The target is a DUF1659 domain-containing protein from Phascolarctobacterium.

Target sequence: MAIEKVMARRTLGISVKDGMNADGTDKLKTYSYSKLKDTAADADVLAVGKALGSLMNSEVAEVIVTEKSTLTEVM

Starting nanobody (both chains are numbered sequentially): QVQLVESGGGLVQAGGSLRLSCAASGRTDSVIVYGWFRQAPGKERDIVAAILEIVGGTYYADSVKGRFTISRDNAKNTVYLQMNSLKPEDTAVYYCNAVLYDRSTGKLYYSWGQGTQVTVSS

Here is the predicted structure of the unmutated complex.
């Protein structure tokens, strides 16, 4: 019995610094975006993430790619 | 680089609709983000919506979600902002923006239109 893992979706997120928490750590605000194209290169995704942060006058802490995959049995 | 020209602004009553256009020309093949921004008197310029050209997807500010739609017509090299259910607080100068990415240097470049006034009367 074979198991196949198929990536169903990649999404872009960014976290930006938005002040400080009471304990002195950076307070982060996260923005989520819609599905990335299957062909989007990581360098381009990073560039887009940085661009969005600058357009919002925000310091980008992380550019995040979330991948969701399905697992199915293959006969 | 890239030249951007906005049009479609005007005076509209609350609850009404407008469609803004942004015609892009020049090095449009290097654009990675097209966006709409707005600036009300005495306020900073804020992002309204964006199209993530090469990676896919869109972004909307919380204040406009469900009311505004950004779209692109590749054949006309034009970006649109369809604004529905307009409110007096949407009154602002609306700017089109393009972000260009130079892959050889890793640098980002920003181009802005001249702006188009949208006035929503109560």
């Amino acid at each position: 019995m074979a198991i196949e893992k198929v990536m169903a979706r990649r999404t872009l997120g960014i976290s930006v610094k938005d002040g400080m928490n009471a304990d002195g750590t950076d307070k982060l605000k996260t923005y989520s975006y819609s599905k990335l194209k299957d062909t989007a290169a990581d360098a381009d995704v990073l560039a887009v993430g940085k661009a969005l942060g600058s357009l919002m006058n925000s310091e980008v802490a992380e550019v995040i790619v979330t991948e969701k995959s399905t697992l199915t049995e293959v006969m | 680089q890239v030249q951007l020209v906005e049009s479609g602004g005007g005076l509209v009553q609350a609850g009404g609709s407008l469609r803004l256009s942004c015609a892009a020309s020049g090095r449009t093949d290097s654009v990675i983000v097209y966006g709409w921004f707005r600036q009300a008197p005495g306020k900073e310029r804020d992002i309204v919506a964006a199209i993530l050209e090469i990676v896919g997807g869109t972004y909307y500010a919380d204040s406009v979600k469900g009311r505004f739609t950004i779209s692109r017509d590749n054949a006309k090299n034009t970006v649109y902002l369809q604004m529905n259910s307009l409110k007096p607080e949407d009154t602002a100068v609306y700017y089109c923006n393009a972000v260009l990415y130079d892959r050889s240097t890793g640098k980002l470049y920003y181009s802005w239109g001249q702006g188009t006034q949208v006035t929503v009367s109560s």

Every structure and outcome here is a model's prediction, plausible but not experimentally verified.

Problem: Does I54H leave predicted binding better or worse than the starting design's?

Solution: Neither; it looks about equal. In CDR2, I54 packs against target D44, whereas histidine only grazes target K37, and binder E53 loses its backbone hydrogen bond to that lysine. These contacts seem to matter little here, and the starting sequence remains the working design.

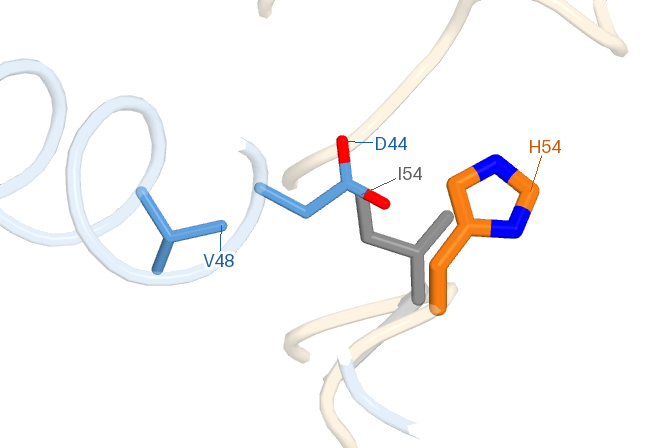
I54H near target D44 and V48, with the old side chain gray, the new one orange and target residues blue. Here and below, any dashes link polar atoms that lie close in one sampled model; the text goes by what most predictions agree on, which may be fewer bonds.

Problem: Is predicted binding increased, decreased or unchanged by N97R/L108P?

Solution: Decreased. In CDR3, N97 brushes target L55, and L108 rests on target K50 and A51. After the edits, the model cannot place the binder reliably. Arginine may crowd the interface or proline may distort the loop, but their effects cannot be separated.

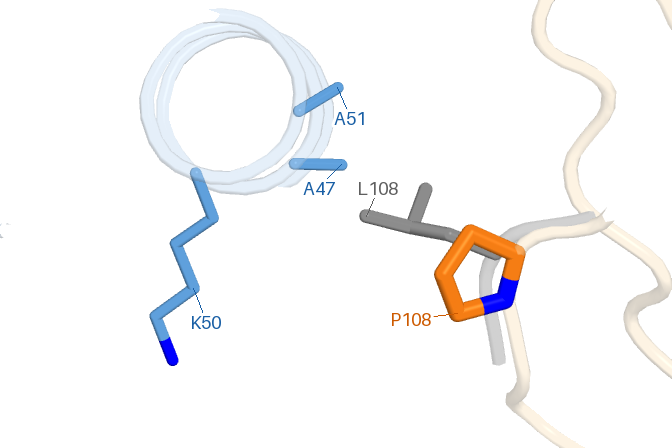
L108P beside target A47, K50 and A51.

Problem: Does V33I/E53L undermine what the working design does well?

Solution: No, it builds on it, with a large predicted gain. In CDR1, V33 contacts target V48, while the longer isoleucine reaches A51, L52 and L55 on a hydrophobic face of the target helix. In CDR2, E53L removes a charge and the backbone hydrogen bond to target K37, leaving no consistent contact. Binder V55 also picks up target L12. Either edit could be responsible, and both enter the working design.

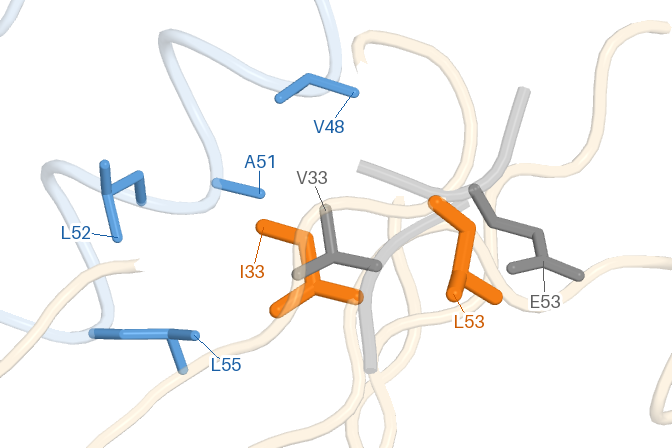
V33I/E53L with target V48, A51, L52 and L55.

Problem: In which direction does V55P/V99L push predicted binding?

Solution: Sharply downward. V55 in CDR2 nestles among target L12, L36 and V48, and V99 in CDR3 meets target L55. The edited binder has no dependable modelled position. Proline's restricted backbone or leucine's extra bulk could be to blame.

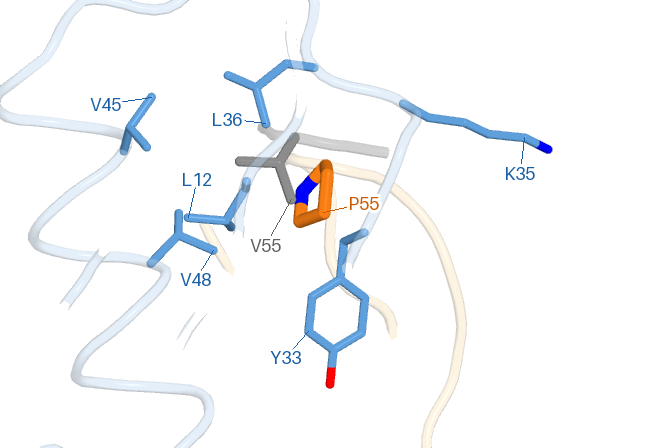
V55P among target L12, L36, V45 and V48.

Problem: What is the verdict on V55I: tighter, looser or the same?

Solution: Much looser, the model predicts. Isoleucine keeps target L36 and V48, adds A40, D44 and V45, and forms a backbone hydrogen bond with K37, but loses target L12. Binder Y59 also slips off target Y31 and L52. One extra carbon may shift CDR2 enough to spoil the fit, despite the added contacts.

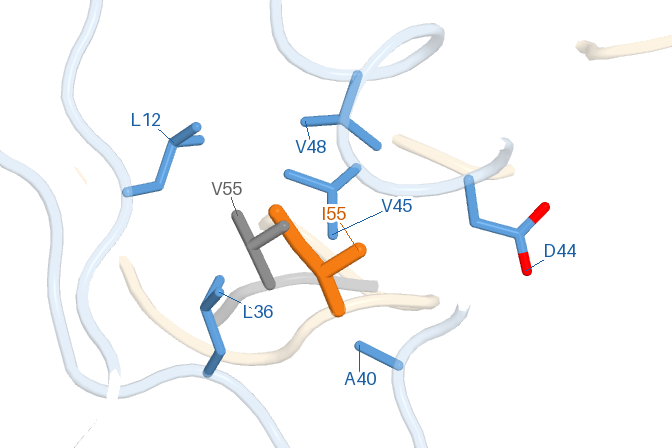
V55I among target L12, L36, A40, D44, V45 and V48.

Problem: Does V55E bring about stronger binding than the working design's?

Solution: No, predicted binding weakens greatly. Of valine's three hydrophobic partners on the target, glutamate keeps only L36. A carboxylate is costly to bury, and probably suits this greasy pocket poorly.

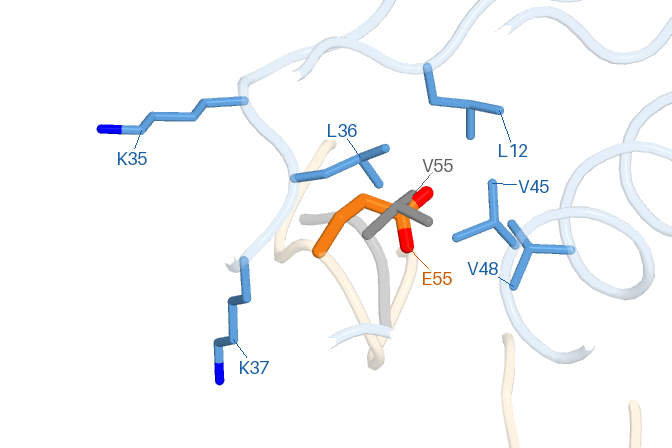
V55E near target L12, L36, K37 and V48.

Problem: Does L108M leave binding better or worse?

Solution: Worse, by prediction. Methionine in CDR3 keeps leucine's contact with target A51 and adds A47. However, binder I32 loses that same A47, and binder V55 leaves target L12. The longer side chain may gain its contact at the expense of others.

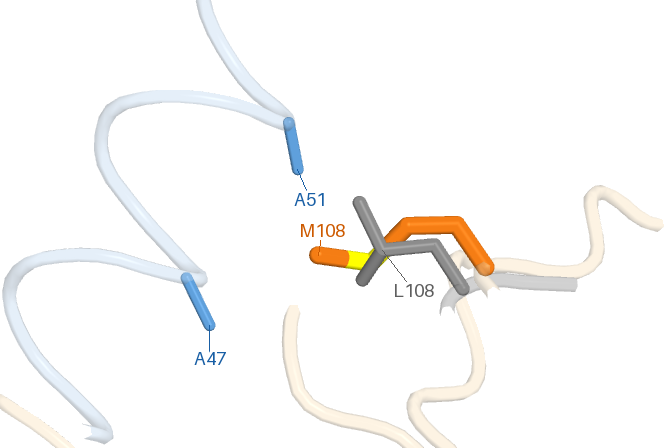
L108M beside target A47 and A51.

Problem: Is binding increased, decreased or unchanged by I33Y?

Solution: Greatly decreased in the model. Tyrosine holds on to target L52 and L55 but loses A51, while binder I54 and V55 lose target V48 and L12, respectively. A large ring is probably too much for this spot against the helix.

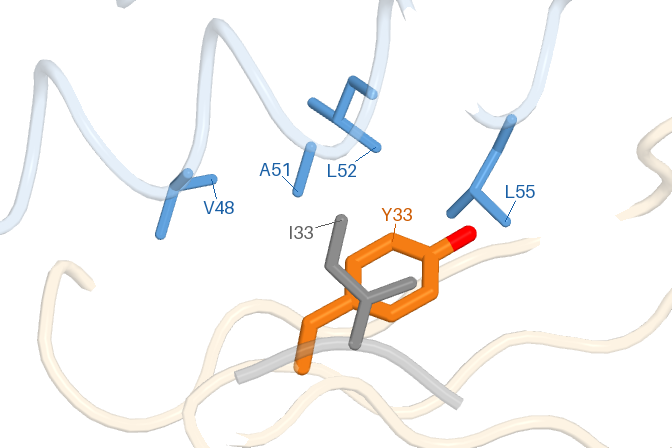
I33Y facing target V48, A51, L52 and L55.

Problem: Does I32M/Y110E undermine the working design?

Solution: Yes, predicted binding falls. In CDR1, methionine keeps isoleucine's contacts with target A47 and V48 and adds D44. In CDR3, Y110 hydrogen-bonds to target S54 and covers L55, whereas glutamate hardly reaches L55. Losing that aromatic cover is a plausible cause, though neither edit is tested alone. A new salt bridge from binder D62 to target K29 does not compensate.

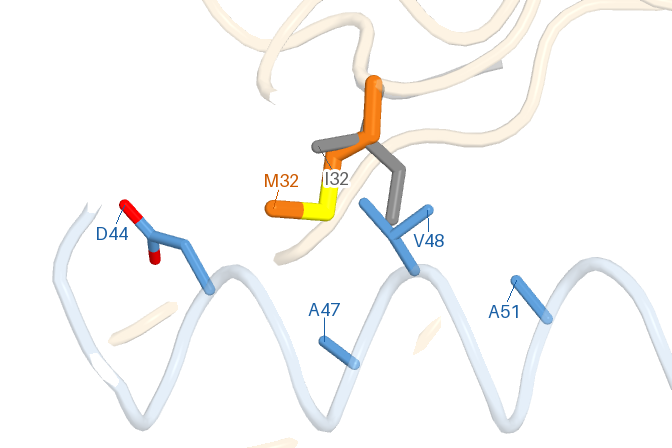
I32M near target D44, A47, V48 and A51.

Problem: Which way does V55I/L108Y push binding?

Solution: Downward, in the prediction. I55 again trades target L12 for contacts around A40, D44 and V45. Y108 retains target A51, and both packs against A47 and hydrogen-bonds to its backbone. The drop is smaller than with V55I alone, so tyrosine may offset part of the damage.

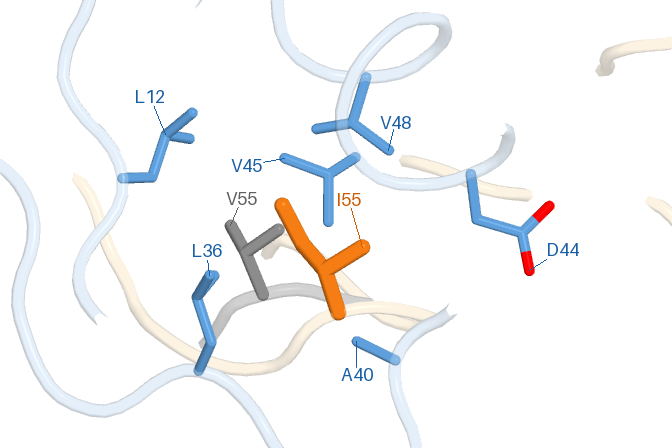
V55I surrounded by target L12, L36, A40, D44, V45 and V48.

Problem: What is the verdict on Y59W: tighter, looser or the same?

Solution: Tighter, as modelled. In CDR2, tryptophan meets the same target residues as tyrosine: Y31 on a strand, and L52 and M56 on the helix. Its broader ring probably covers this hydrophobic patch more fully. Binder T58 also gains a backbone hydrogen bond to target Y33. Y59W joins the working design.

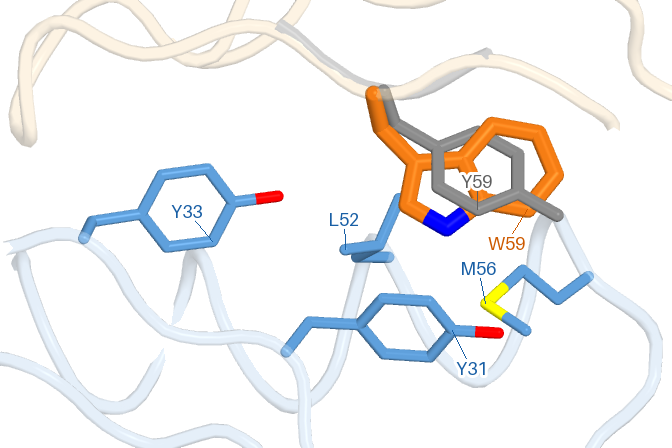
Y59W against target Y31, Y33, L52 and M56.

Problem: Does I33F bring about stronger binding?

Solution: No, binding is expected to weaken greatly. Phenylalanine keeps target A51, L52 and L55 and adds V48, but binder I47, L52 and I54 each lose a contact. Since it fares like tyrosine without carrying a hydroxyl, ring bulk is the likely trouble.

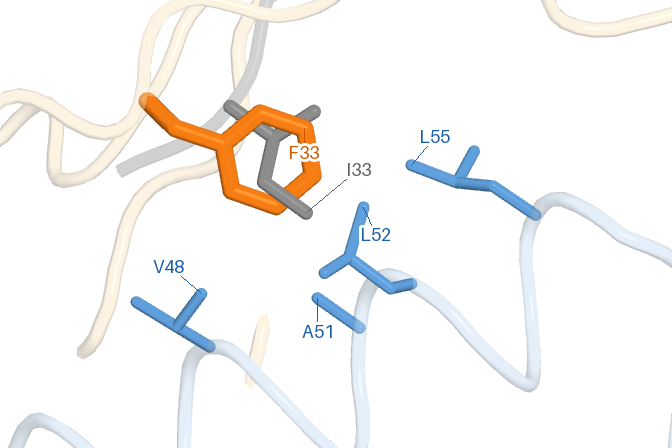
I33F facing target V48, A51, L52 and L55.

Problem: Does I54L/W59Q leave binding better or worse?

Solution: Far worse, the model says. Leucine preserves isoleucine's contacts with target D44 and V48. Glutamine gives up target Y31, L52 and M56 and meets only target Y33. Replacing a broad ring with a smaller polar group is the likelier cause, although leucine may contribute.

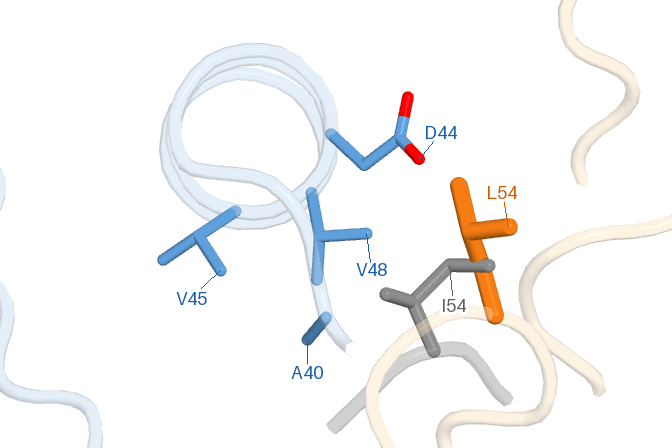
I54L near target A40, D44, V45 and V48.

Problem: Is binding increased, decreased or unchanged by I33V?

Solution: Essentially unchanged in the prediction. Valine only skims target V48, A51 and L55, but CDR3 gains contacts with target K50, A51 and S54, perhaps compensating. Either small branched residue seems to fit, hinting that E53L supplied much of the earlier gain from V33I/E53L. The working design keeps I33.

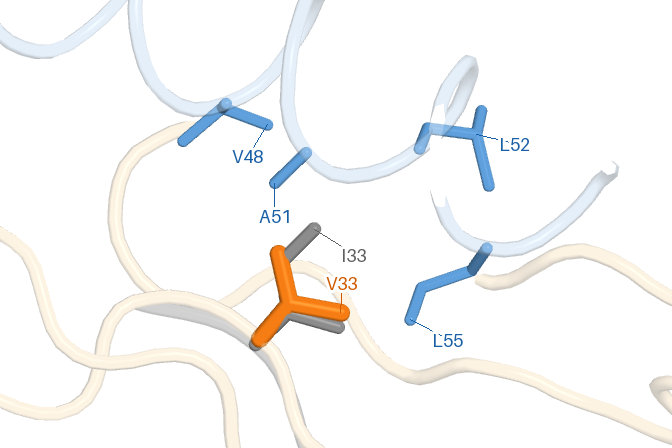
I33V facing target V48, A51, L52 and L55.

Problem: Does L52F/G57L undermine the working design?

Solution: Yes, severely, according to the model. Both edits enlarge CDR2 residues. Phenylalanine keeps target V48 and L52 but loses target Y33. Where glycine scarcely meets that tyrosine, leucine presses on it and on target L12. Binder V55 loses L12, and binder T58 loses its hydrogen bond, suggesting that the added bulk displaces the loop.

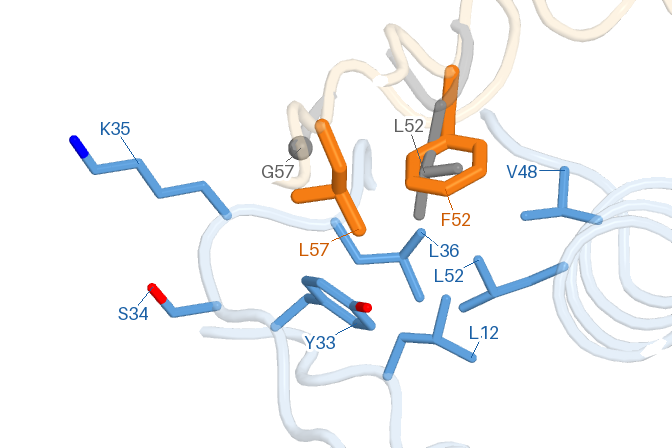
L52F/G57L near target L12, Y33, V48 and L52.

Problem: In which direction does T58V/Y101M push binding?

Solution: Steeply downward, by prediction. At binder position 58, the backbone hydrogen bond moves from target Y33 to S34. In CDR3, Y101 lies against target D44 and A47, whereas methionine just brushes A47. Binder I32 also loses target A47 and V48. A shift along the strand or a looser hold on the helix could explain the drop.

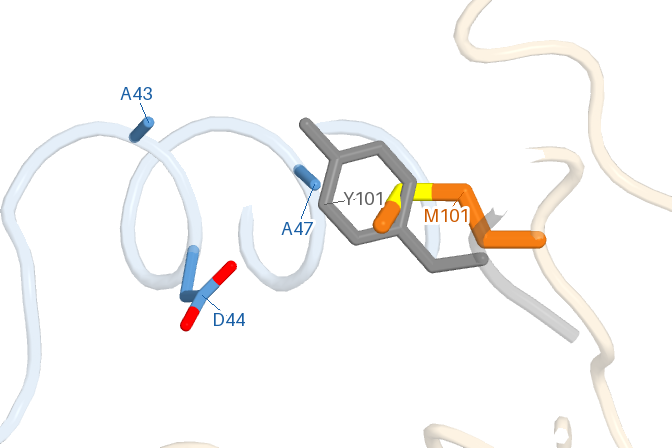
Y101M beside target A43, D44 and A47.

Problem: What is the verdict on I54R: tighter, looser or the same?

Solution: Much looser in the model. Isoleucine packs against target D44 and V48, while arginine makes only glancing contact with target K37, A40 and D44, forming no salt bridge. Histidine was tolerated in the starting design, but I54 has since gained target V48, which may make it harder to replace.

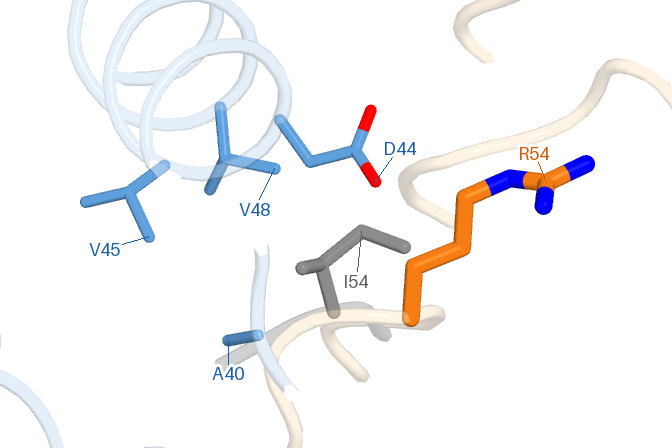
I54R near target A40, D44, V45 and V48.

The best design overall carries V33I/E53L/Y59W. It is predicted to bind far better than the start, with a confidently modelled interface.

Final sequence: QVQLVESGGGLVQAGGSLRLSCAASGRTDSVIIYGWFRQAPGKERDIVAAILLIVGGTWYADSVKGRFTISRDNAKNTVYLQMNSLKPEDTAVYYCNAVLYDRSTGKLYYSWGQGTQVTVSS

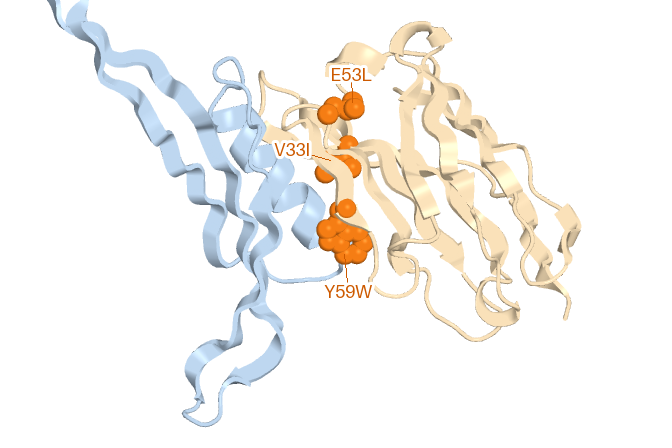
The final complex, with the target pale blue, the binder pale orange and the changed side chains as orange spheres.

The predictions favor a binder that covers the target's hydrophobic helix face and the neighboring strands with closely sized side chains. Binder position 55 suits valine, tucked among target L12, L36, V45 and V48. Position 33 suits isoleucine or valine against the helix. Position 59 benefits from tryptophan over target Y31, L52 and M56, and leucine appears preferable to glutamate at 53, despite having no steady contact.

Around these, the favored design keeps aliphatic side chains at binder positions 32, 52, 54, 99 and 108, glycine at 57, and tyrosines at 101 and 110, though many of these are tested only in pairs. Binder T58 hydrogen-bonds to the target strand, and binder D62 and R103 form salt bridges with target K29 and D44.

The model disfavors aromatic rings at binder position 33, extra bulk or negative charge at 55, arginine at 54 and methionine at 108. Both designs that introduce proline also fare poorly. Across these predictions, preserving the fit of the whole interface counts for more than adding contacts at one residue.